User: The target is bacterial lipoprotein signal peptidase.

Target sequence: MNRLALWFAVALALVVVDQATKAWASAALVYAEPNEVFSWLNITLHHNEGAAFSFLSDAGGWQRYFFTGIAVGVSIIITVWMTRLKPEEYFLGWALALVLSGAVGNVIDRILLGYVVDFISVHWQHWYFPTFNIADSCITLGAIGLLVDGFKSPSKS

Starting binder: QDPFEMLFEAFRLVDSDDDGDDSRYRLTIYTLKLLAVTTPGPAAEISFAAADIYEERFAARRARQ

Structure prediction before any mutation:
Amino acid sequence: MNRLALWFAVALALVVVDQATKAWASAALVYAEPNEVFSWLNITLHHNEGAAFSFLSDAGGWQRYFFTGIAVGVSIIITVWMTRLKPEEYFLGWALALVLSGAVGNVIDRILLGYVVDFISVHWQHWYFPTFNIADSCITLGAIGLLVDGFKSPSKS
Amino acid sequence: QDPFEMLFEAFRLVDSDDDGDDSRYRLTIYTLKLLAVTTPGPAAEISFAAADIYEERFAARRARQ
Repeated sequence: MNRLALWFAVALALVVVDQATKAWASAALVYAEPNEVFSWLNITLHHNEGAAFSFLSDAGGWQRYFFTGIAVGVSIIITVWMTRLKPEEYFLGWALALVLSGAVGNVIDRILLGYVVDFISVHWQHWYFPTFNIADSCITLGAIGLLVDGFKSPSKS
Repeated sequence: QDPFEMLFEAFRLVDSDDDGDDSRYRLTIYTLKLLAVTTPGPAAEISFAAADIYEERFAARRARQ
């Protein structure tokens, strides 16, 4: 199988998993009500409209179109980048596939709902990590992958 | 600073035939920053941090050359 086809197939699979888990959380959970799974893990439905944009809250949902436009743009850039990788650039390709899947997963939410669905709530005793989703996890891992790739070879970063 | 300027510059870099180290560093930095702008919560902080580390590395390389 062509590596490019494999990368896009895996990215699509991750988007499907992301969207399915978000749809499940939205249908099954009461908003902001914690559901304990383990002493360190709750499943708690939250909607993320953007942390830094309270000053735009009265713009009639303008935040939605702003973030959607940038997210679509960066998804196109990542896609084009993946098609232009050198034959030896496998690790970079996987990192790009991860960030692409996460970017697409979140942009689908912004287009369809106006916000990003979060439901994974990790904590340690009384300290709570902000809720997140599969797309956020993919972006985190992919961003770390991009950083690691930059340190492997100066000519590849 | 302007997300749309970063977006257009990243598109120019990715579409360009320039394989130089400077182009690849800038493309990576802009991509990470754009991901951070569009991503909620701690994933955004990770992406910004990765971009900052990249930016420091790029600046250090240029200072030695």

Expert: Every structure and effect described here comes from computational prediction rather than measurement.

User: The first step is P42I+Y54L. In the binder's third helix, P42 rests on target F129 and P130, while Y54 packs on L147 and G150 and hydrogen-bonds to the target backbone. Does the pair compromise binding relative to the start?

Expert: No, it's a predicted improvement, and this becomes the working design. I42 only grazes F129 and T140. L54 gives up the hydrogen bonds but adds F151 to its packing, and binder Y25 now bonds to the backbone of G150. Leucine may suit this greasy patch, though either swap could be responsible.

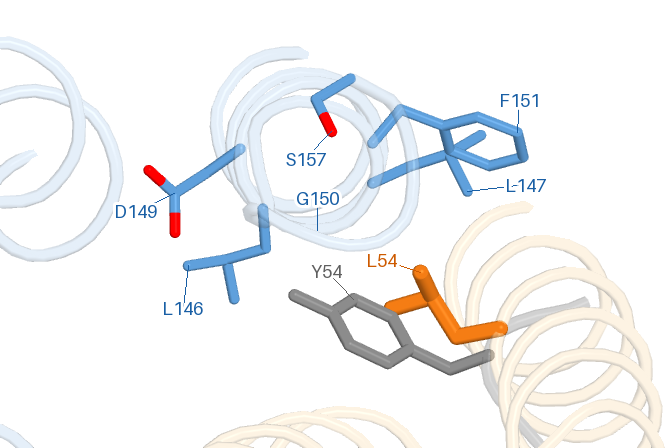
Y54L beside target L147, G150 and F151, with the old side chain gray, the new one orange and target residues blue. The close-ups each come from a single predicted structure, whose polar contacts are dashed; a bond that most other predictions lack is treated as absent in the text.

User: Binder D15 forms a salt bridge with target R84, and Y25 has that bond to G150. In what direction, if any, would D15E+Y25L move binding?

Expert: Predicted binding stays put, so neither swap is kept. E15 reaches R84 through a backbone hydrogen bond, and L25 hardly meets G150. Binder D17 picks up a salt bridge with R84, which may compensate.

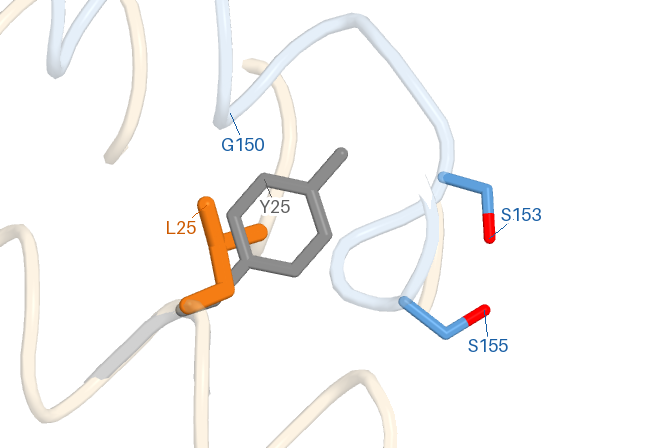
Y25L near target G150, S153 and S155.

User: Next is F4Y+F11Y+L34F+I53V. Binder F4 touches target F66, F11 touches I77, L34 touches V74, and I53 touches L147 and F151. Will the target be bound less tightly?

Expert: Yes, less tightly in the prediction, so the set is dropped. All four keep their partners, with Y4 adding backbone hydrogen bonds and F34 reaching I70. However, binder A10 loses I77 and T31 loses W81. The added bulk may nudge the first two helices off the target.

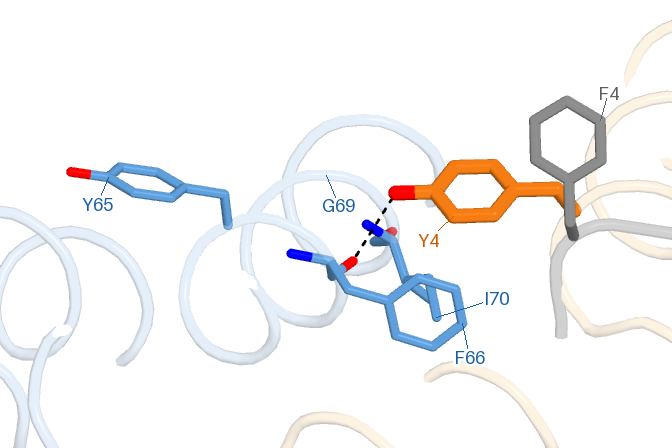
F4Y beside target F66, G69 and I70.

User: Binder L7, in the first helix, lies on target I70, G73 and I77, and D21 just brushes P154. What does L7M+D21Q do to affinity?

Expert: Nothing meaningful is predicted, and the working design stands. M7 holds I70 and G73 but not I77, while Q21 settles on P154. Flexible, nonpolar methionine seems a passable substitute for leucine.

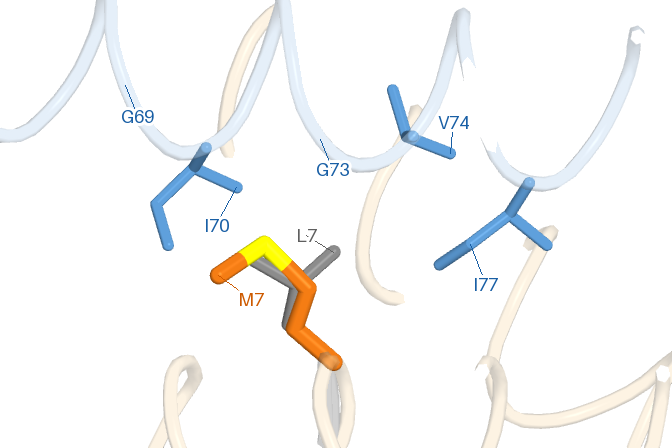
L7M against target I70, G73 and I77.

User: Besides L7 on that patch, binder L27 sits on target W81, A43 on D136 and I139, and I46 on T140 and I144. How should L7V+L27F+A43E+I46E rank against the working design?

Expert: Far below it in predicted binding, and it is discarded. No reliable bound arrangement emerges, so there are no new contacts to read. Placing glutamates beside acidic D136 and nonpolar I144 could plausibly cause repulsion and bury charge, but the other swaps may contribute.

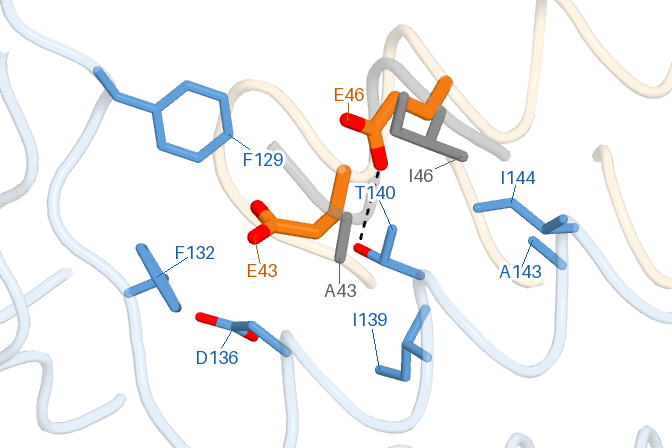
A43E and I46E with target D136, I139, T140 and I144.

User: Binder D19 pairs with target K86, L35 packs on V74 and V99, I46 on T140 and I144, and I53 on L147 and F151. Does D19N+L35Q+I46L+I53T compromise binding?

Expert: Yes, the modelled binding suffers, so these are left behind. The packing partners remain, and Q35 adds I139, but N19 cannot form the salt bridge. Q35 and T53 also put polar groups against hydrocarbon, probably paying to shed water with little in return.

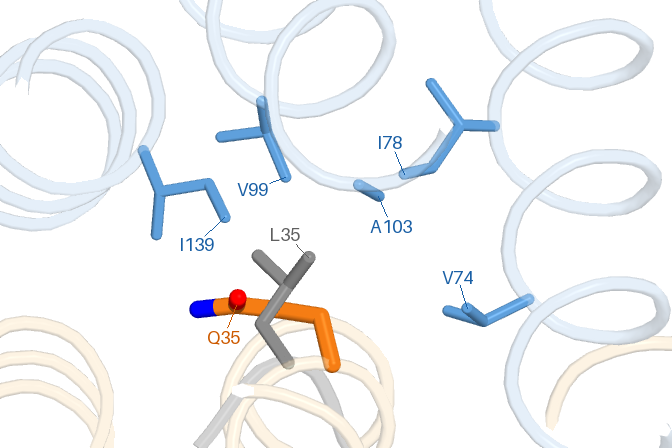
L35Q among target V74, V99 and I139.

User: Now take F4V+L27R+D52R+I53L. Binder F4 contacts target F66, L27 contacts W81, I53 contacts L147 and F151, and D52 has no consistent partner. Which way would binding move, if at all?

Expert: Upward, by prediction, and all four join the working design. V4 keeps F66, R27 keeps W81, L53 keeps only L147, and R52 stays unengaged. Elsewhere, binder L7 gains V74 and R57 bonds to the backbone of F151. Arginine can lie favorably along a tryptophan ring, and the helices may seat better, but no single swap can be credited.

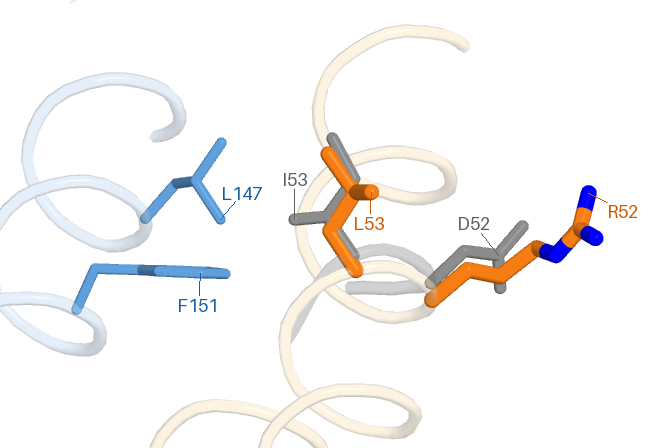
I53L and D52R, shown with target L147 and F151.

User: Binder V4 is on target F66, L7 on G73, V74 and I77, A43 on D136 and I139, and I46 on T140 and I144. Is the target held less tightly after V4Y+L7F+A43Y+I46L?

Expert: Yes, much less tightly according to the prediction, so nothing carries over. Y43 reaches F129 and F132 but leaves I139. Y4 loses steady contact, F7 loses V74, and L46 only skims T140. Binder P3, A10 and T31 shed contacts too, suggesting that the rings push close-fitting surfaces apart.

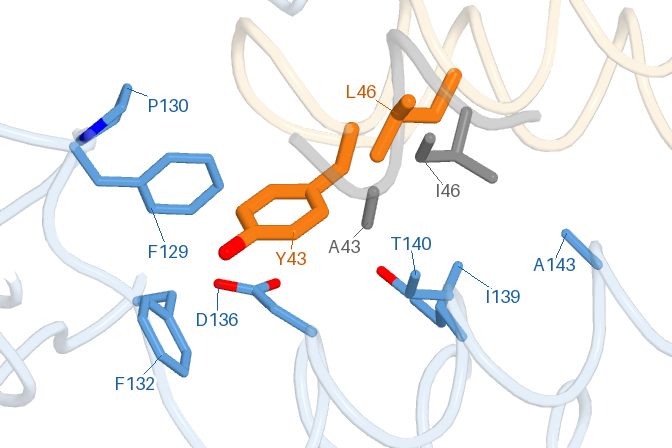
A43Y and I46L near target F129, F132, D136 and T140.

User: How does L7A+A10I+V14A+L35A affect affinity? Binder L7 and A10 share target I77, V14 covers V80 and W81, and L35 covers V74 and V99.

Expert: It lowers predicted affinity sharply, and the working design is unchanged. I10 still packs on I77, but the new alanines scarcely reach the target. Removing so much nonpolar surface probably leaves gaps that new polar links, binder R24 to D149 and T39 to D136, cannot offset.

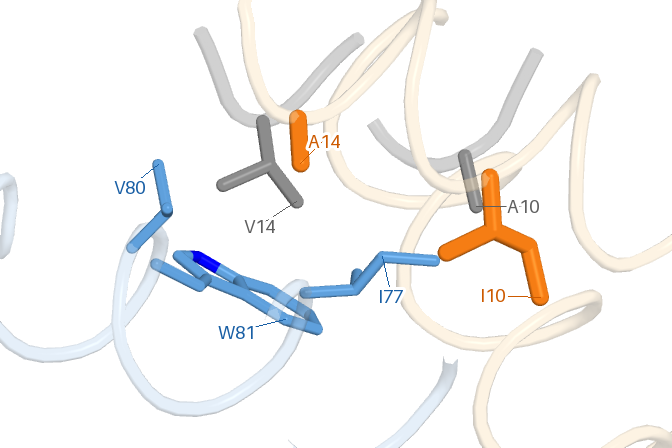
V14A and A10I facing target I77, V80 and W81.

User: Binder T28 lightly touches target W81 and L146, and A44 has no regular contact. Where does T28Y+A44I rank?

Expert: Far below the working design in computed binding, so it is set aside. Y28 packs widely, including on W81, L92 and L146, and hydrogen-bonds to D149, while I44 grazes target A52. Meanwhile binder D19, Y25 and A43 lose contacts. Tyrosine may act as a wedge, or isoleucine may crowd the binder's own fold.

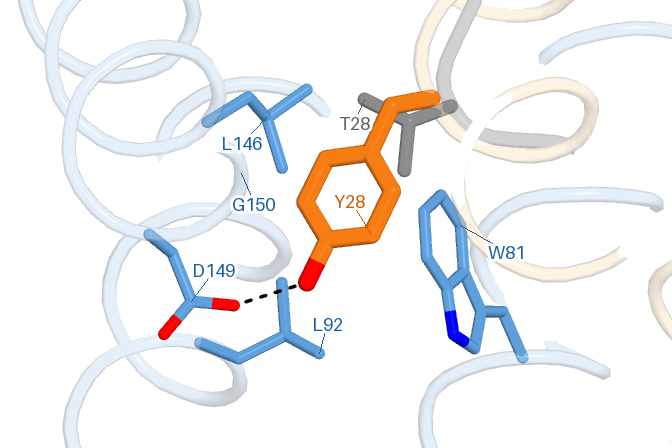
T28Y among target W81, L92, L146 and D149.

User: Binder D15 pairs with target R84, D21 has no stable contact, R27 lies on W81, and P40, in a loop, rests on N48 and V116. Does D15V+D21M+R27L+P40G compromise binding?

Expert: No, it matches the working design in the prediction and is not adopted. V15 keeps only the backbone bond to R84, M21 meets P154, L27 stays on W81, and G40 lets go. Either the lost contacts matter little, or gains such as binder R24 pairing with D149 balance them.

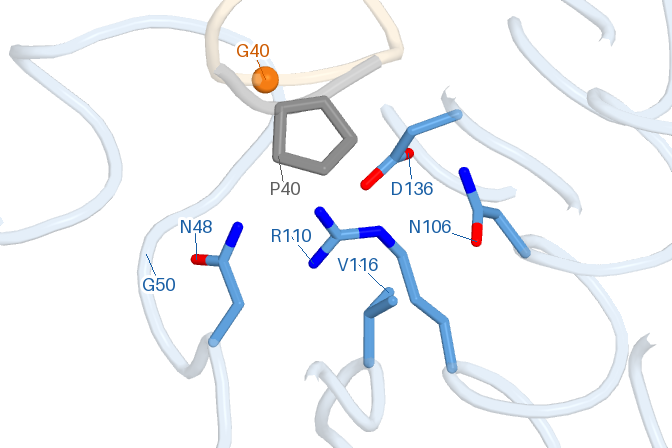
P40G near target N48 and V116.

User: Consider D15Y+L34V+L35Y+L53F. Binder D15 again starts on target R84, with L34 on V74, L35 on V74 and V99, and L53 on L147. In what direction, if any, does binding go?

Expert: Downward in the prediction, so the swaps are not retained. Y15, V34 and F53 keep their partners, though the salt bridge goes. Y35 trades V99 for A103 and I139, and binder P3, A10 and T39 lose their packing. A ring may fit poorly where L35 sits, though that swap is not isolated.

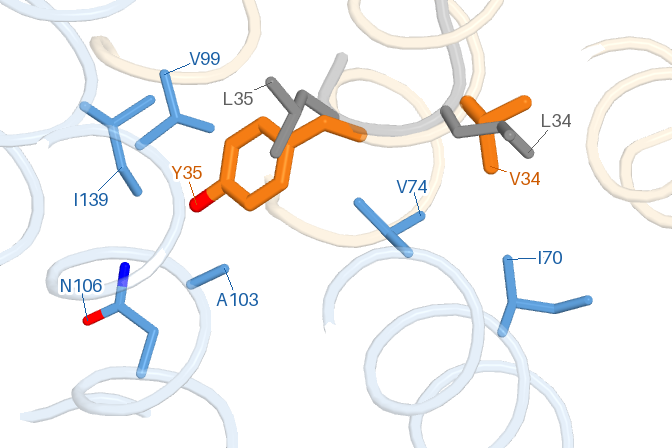
L35Y and L34V beside target V74, V99, A103 and I139.

User: Binder F11 packs on target I77 and V80, and A36 only brushes target A52. Will F11Y+A36G loosen the hold on the target?

Expert: No, the predicted hold is equally tight, and the working design stays. Y11 packs on the same residues, and G36 has no lasting contact. The hydroxyl seems tolerated, which hints that F11Y was not the main problem in the third step.

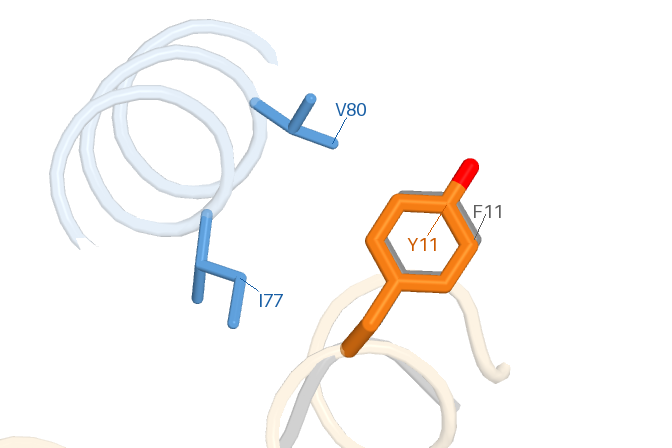
F11Y against target I77 and V80.

User: Binder L34 sits on target V74, and A44 has no firm partner. What does L34W+A44L do to affinity?

Expert: It greatly lowers the expected affinity, and both swaps are dropped. W34 shifts to I70, L44 finds no partner, and binder P3, V4 and L7 lose contacts. Tryptophan may displace the first helix. This is also the second steep fall with a larger residue at 44, so that position may need to stay small.

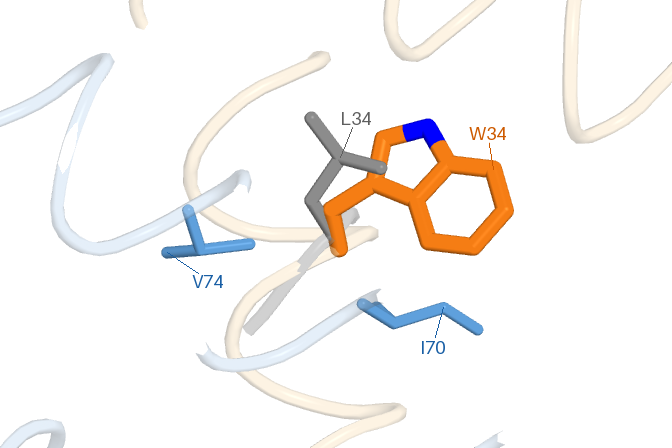
L34W beside target I70 and V74.

User: Binder D15 bridges to target R84, R27 rests on W81, A49 makes no steady contact, and L54 covers L147, G150 and F151. How should D15L+R27L+A49R+L54R be ranked?

Expert: Far beneath the working design for predicted binding, so it goes no further. L15 keeps the backbone bond, L27 keeps W81, and R49 stays unengaged. R54 bonds to the backbone of L146 but loses F151, and binder Y25 loses its bond to G150. Charge on this greasy patch is a likely cost, though A49R could also matter.

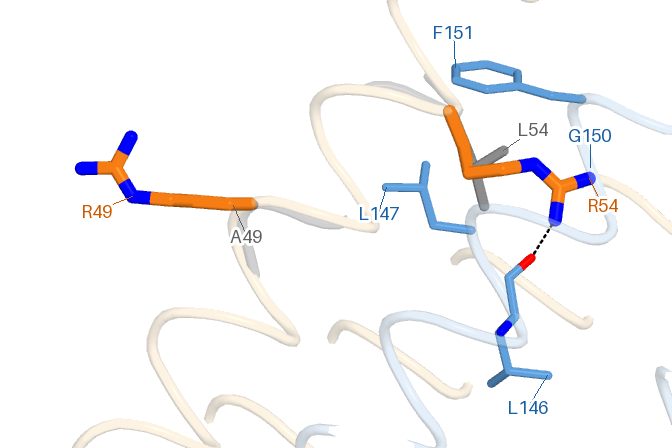
L54R and A49R, shown with target L146, L147, G150 and F151.

User: Next is D15L+D21L+T39Q+I46T. Binder D15 pairs with target R84, D21 is free, loop residue T39 touches I139, and I46 touches T140 and I144. Does this compromise binding?

Expert: No, predicted binding improves, and this becomes the working design. Q39 keeps I139 and hydrogen-bonds to N106, while T46 keeps both partners. L15 retains the backbone bond to R84, L21 grazes S153 and P154, and binder R61 gains a bond to the backbone of S153. Glutamine's reach to a polar partner is a plausible benefit, though the credit cannot be divided.

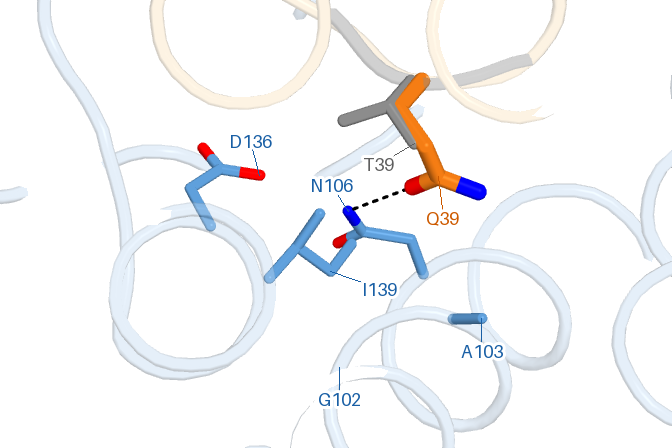
T39Q near target N106 and I139.

User: Binder G20 has no steady partner, L34 packs on target V74, L54 on L147, G150 and F151, and R61 bonds to S153 and S155. Which way, if any, would G20N+L34E+L54W+R61N move binding?

Expert: Steeply downward in the prediction, so the set is discarded. N20 remains unengaged, E34 puts charge against V74, W54 trades F151 for L146, and N61 hardly reaches S155. Binder Y25 and R57 also lose their backbone bonds to the target. Buried charge and crowding near G150 are both plausible causes.

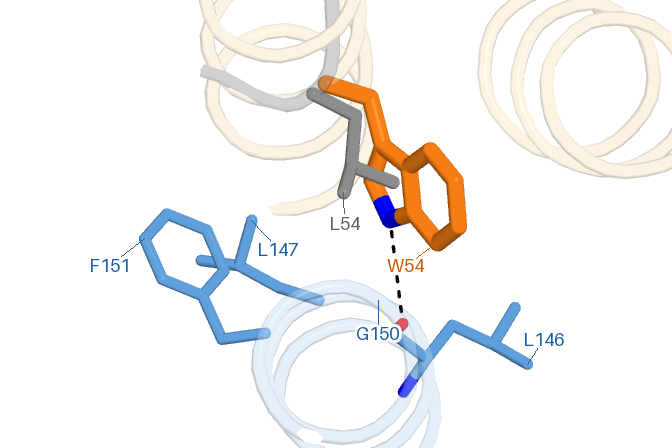
L54W against target L146, L147, G150 and F151.

User: Binder P3 touches target I70, R24 and Y25 bond to the backbone at P154 and G150 respectively, and P40 rests on N48 and V116. Will binding be less tight after P3Y+R24V+Y25R+P40Q?

Expert: Yes, less tight as modelled, and the swaps are not kept. Y3 moves to F67, V24 makes only glancing contacts, R25 bonds to P154, and Q40 bonds to N48 and R110 but leaves V116. The new bonds apparently do not repay the losses, which include binder D19's salt bridge and T31's packing on W81.

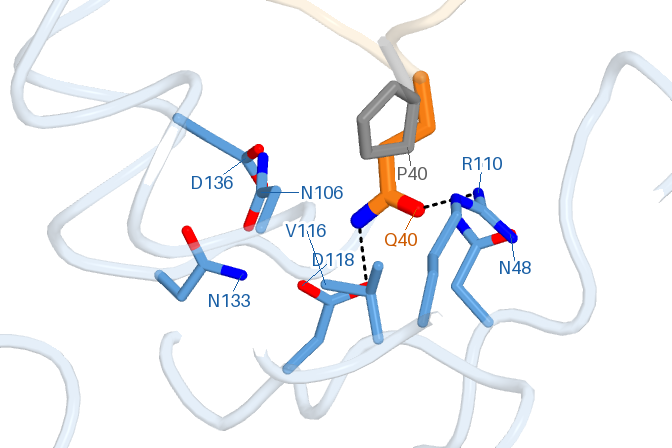
P40Q near target N48, R110 and V116.

User: Which design is best overall, and what does this target want?

Expert: The best is the working design from the sixteenth step, predicted to bind far better than the start. It carries F4V+D15L+D21L+L27R+T39Q+P42I+I46T+D52R+I53L+Y54L.

Final binder: QDPVEMLFEAFRLVLSDDDGLDSRYRRTIYTLKLLAVTQPGIAAETSFAAARLLEERFAARRARQ

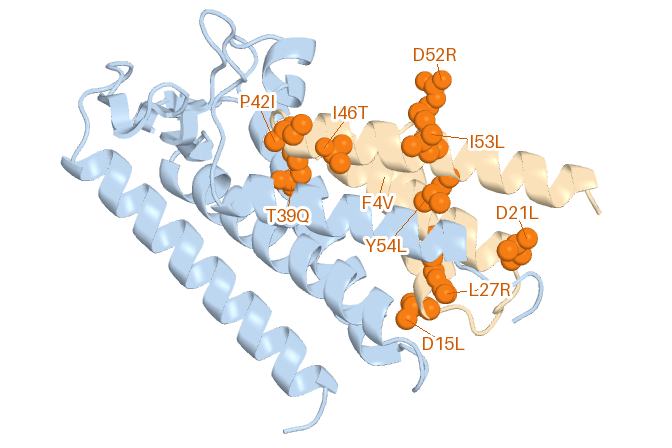
The whole final complex, with the target pale blue, the binder pale orange and side chains that differ from the start as orange spheres.

The predictions favor medium-sized nonpolar side chains on the target's helices, although the grouped swaps make each assignment an inference. Binder L7, V14, L34 and L35 cover the stretch from target G73 to W81, with L35 also reaching V99. L53 and L54 cover the patch around L147 and F151. Position 7 appears to accept methionine, and 11 either phenylalanine or tyrosine.

Near target D136 and T140, the favored residues are compact: alanine at 43 and threonine or isoleucine at 46, with alanine also retained at 44. Polar groups fit where they find partners, as with binder Q39 at N106, D17 at R84, D19 at K86, and Y25, R57 and R61 along the backbone from G150 to S153. The salt bridge from position 15 seems dispensable.

The predictions disfavor aromatic swaps at 7, 28, 34, 35 and 43, alanines in place of the main nonpolar contacts, and charge at 34, 43, 46 or 54. A larger side chain's extra contacts often come with lost packing elsewhere.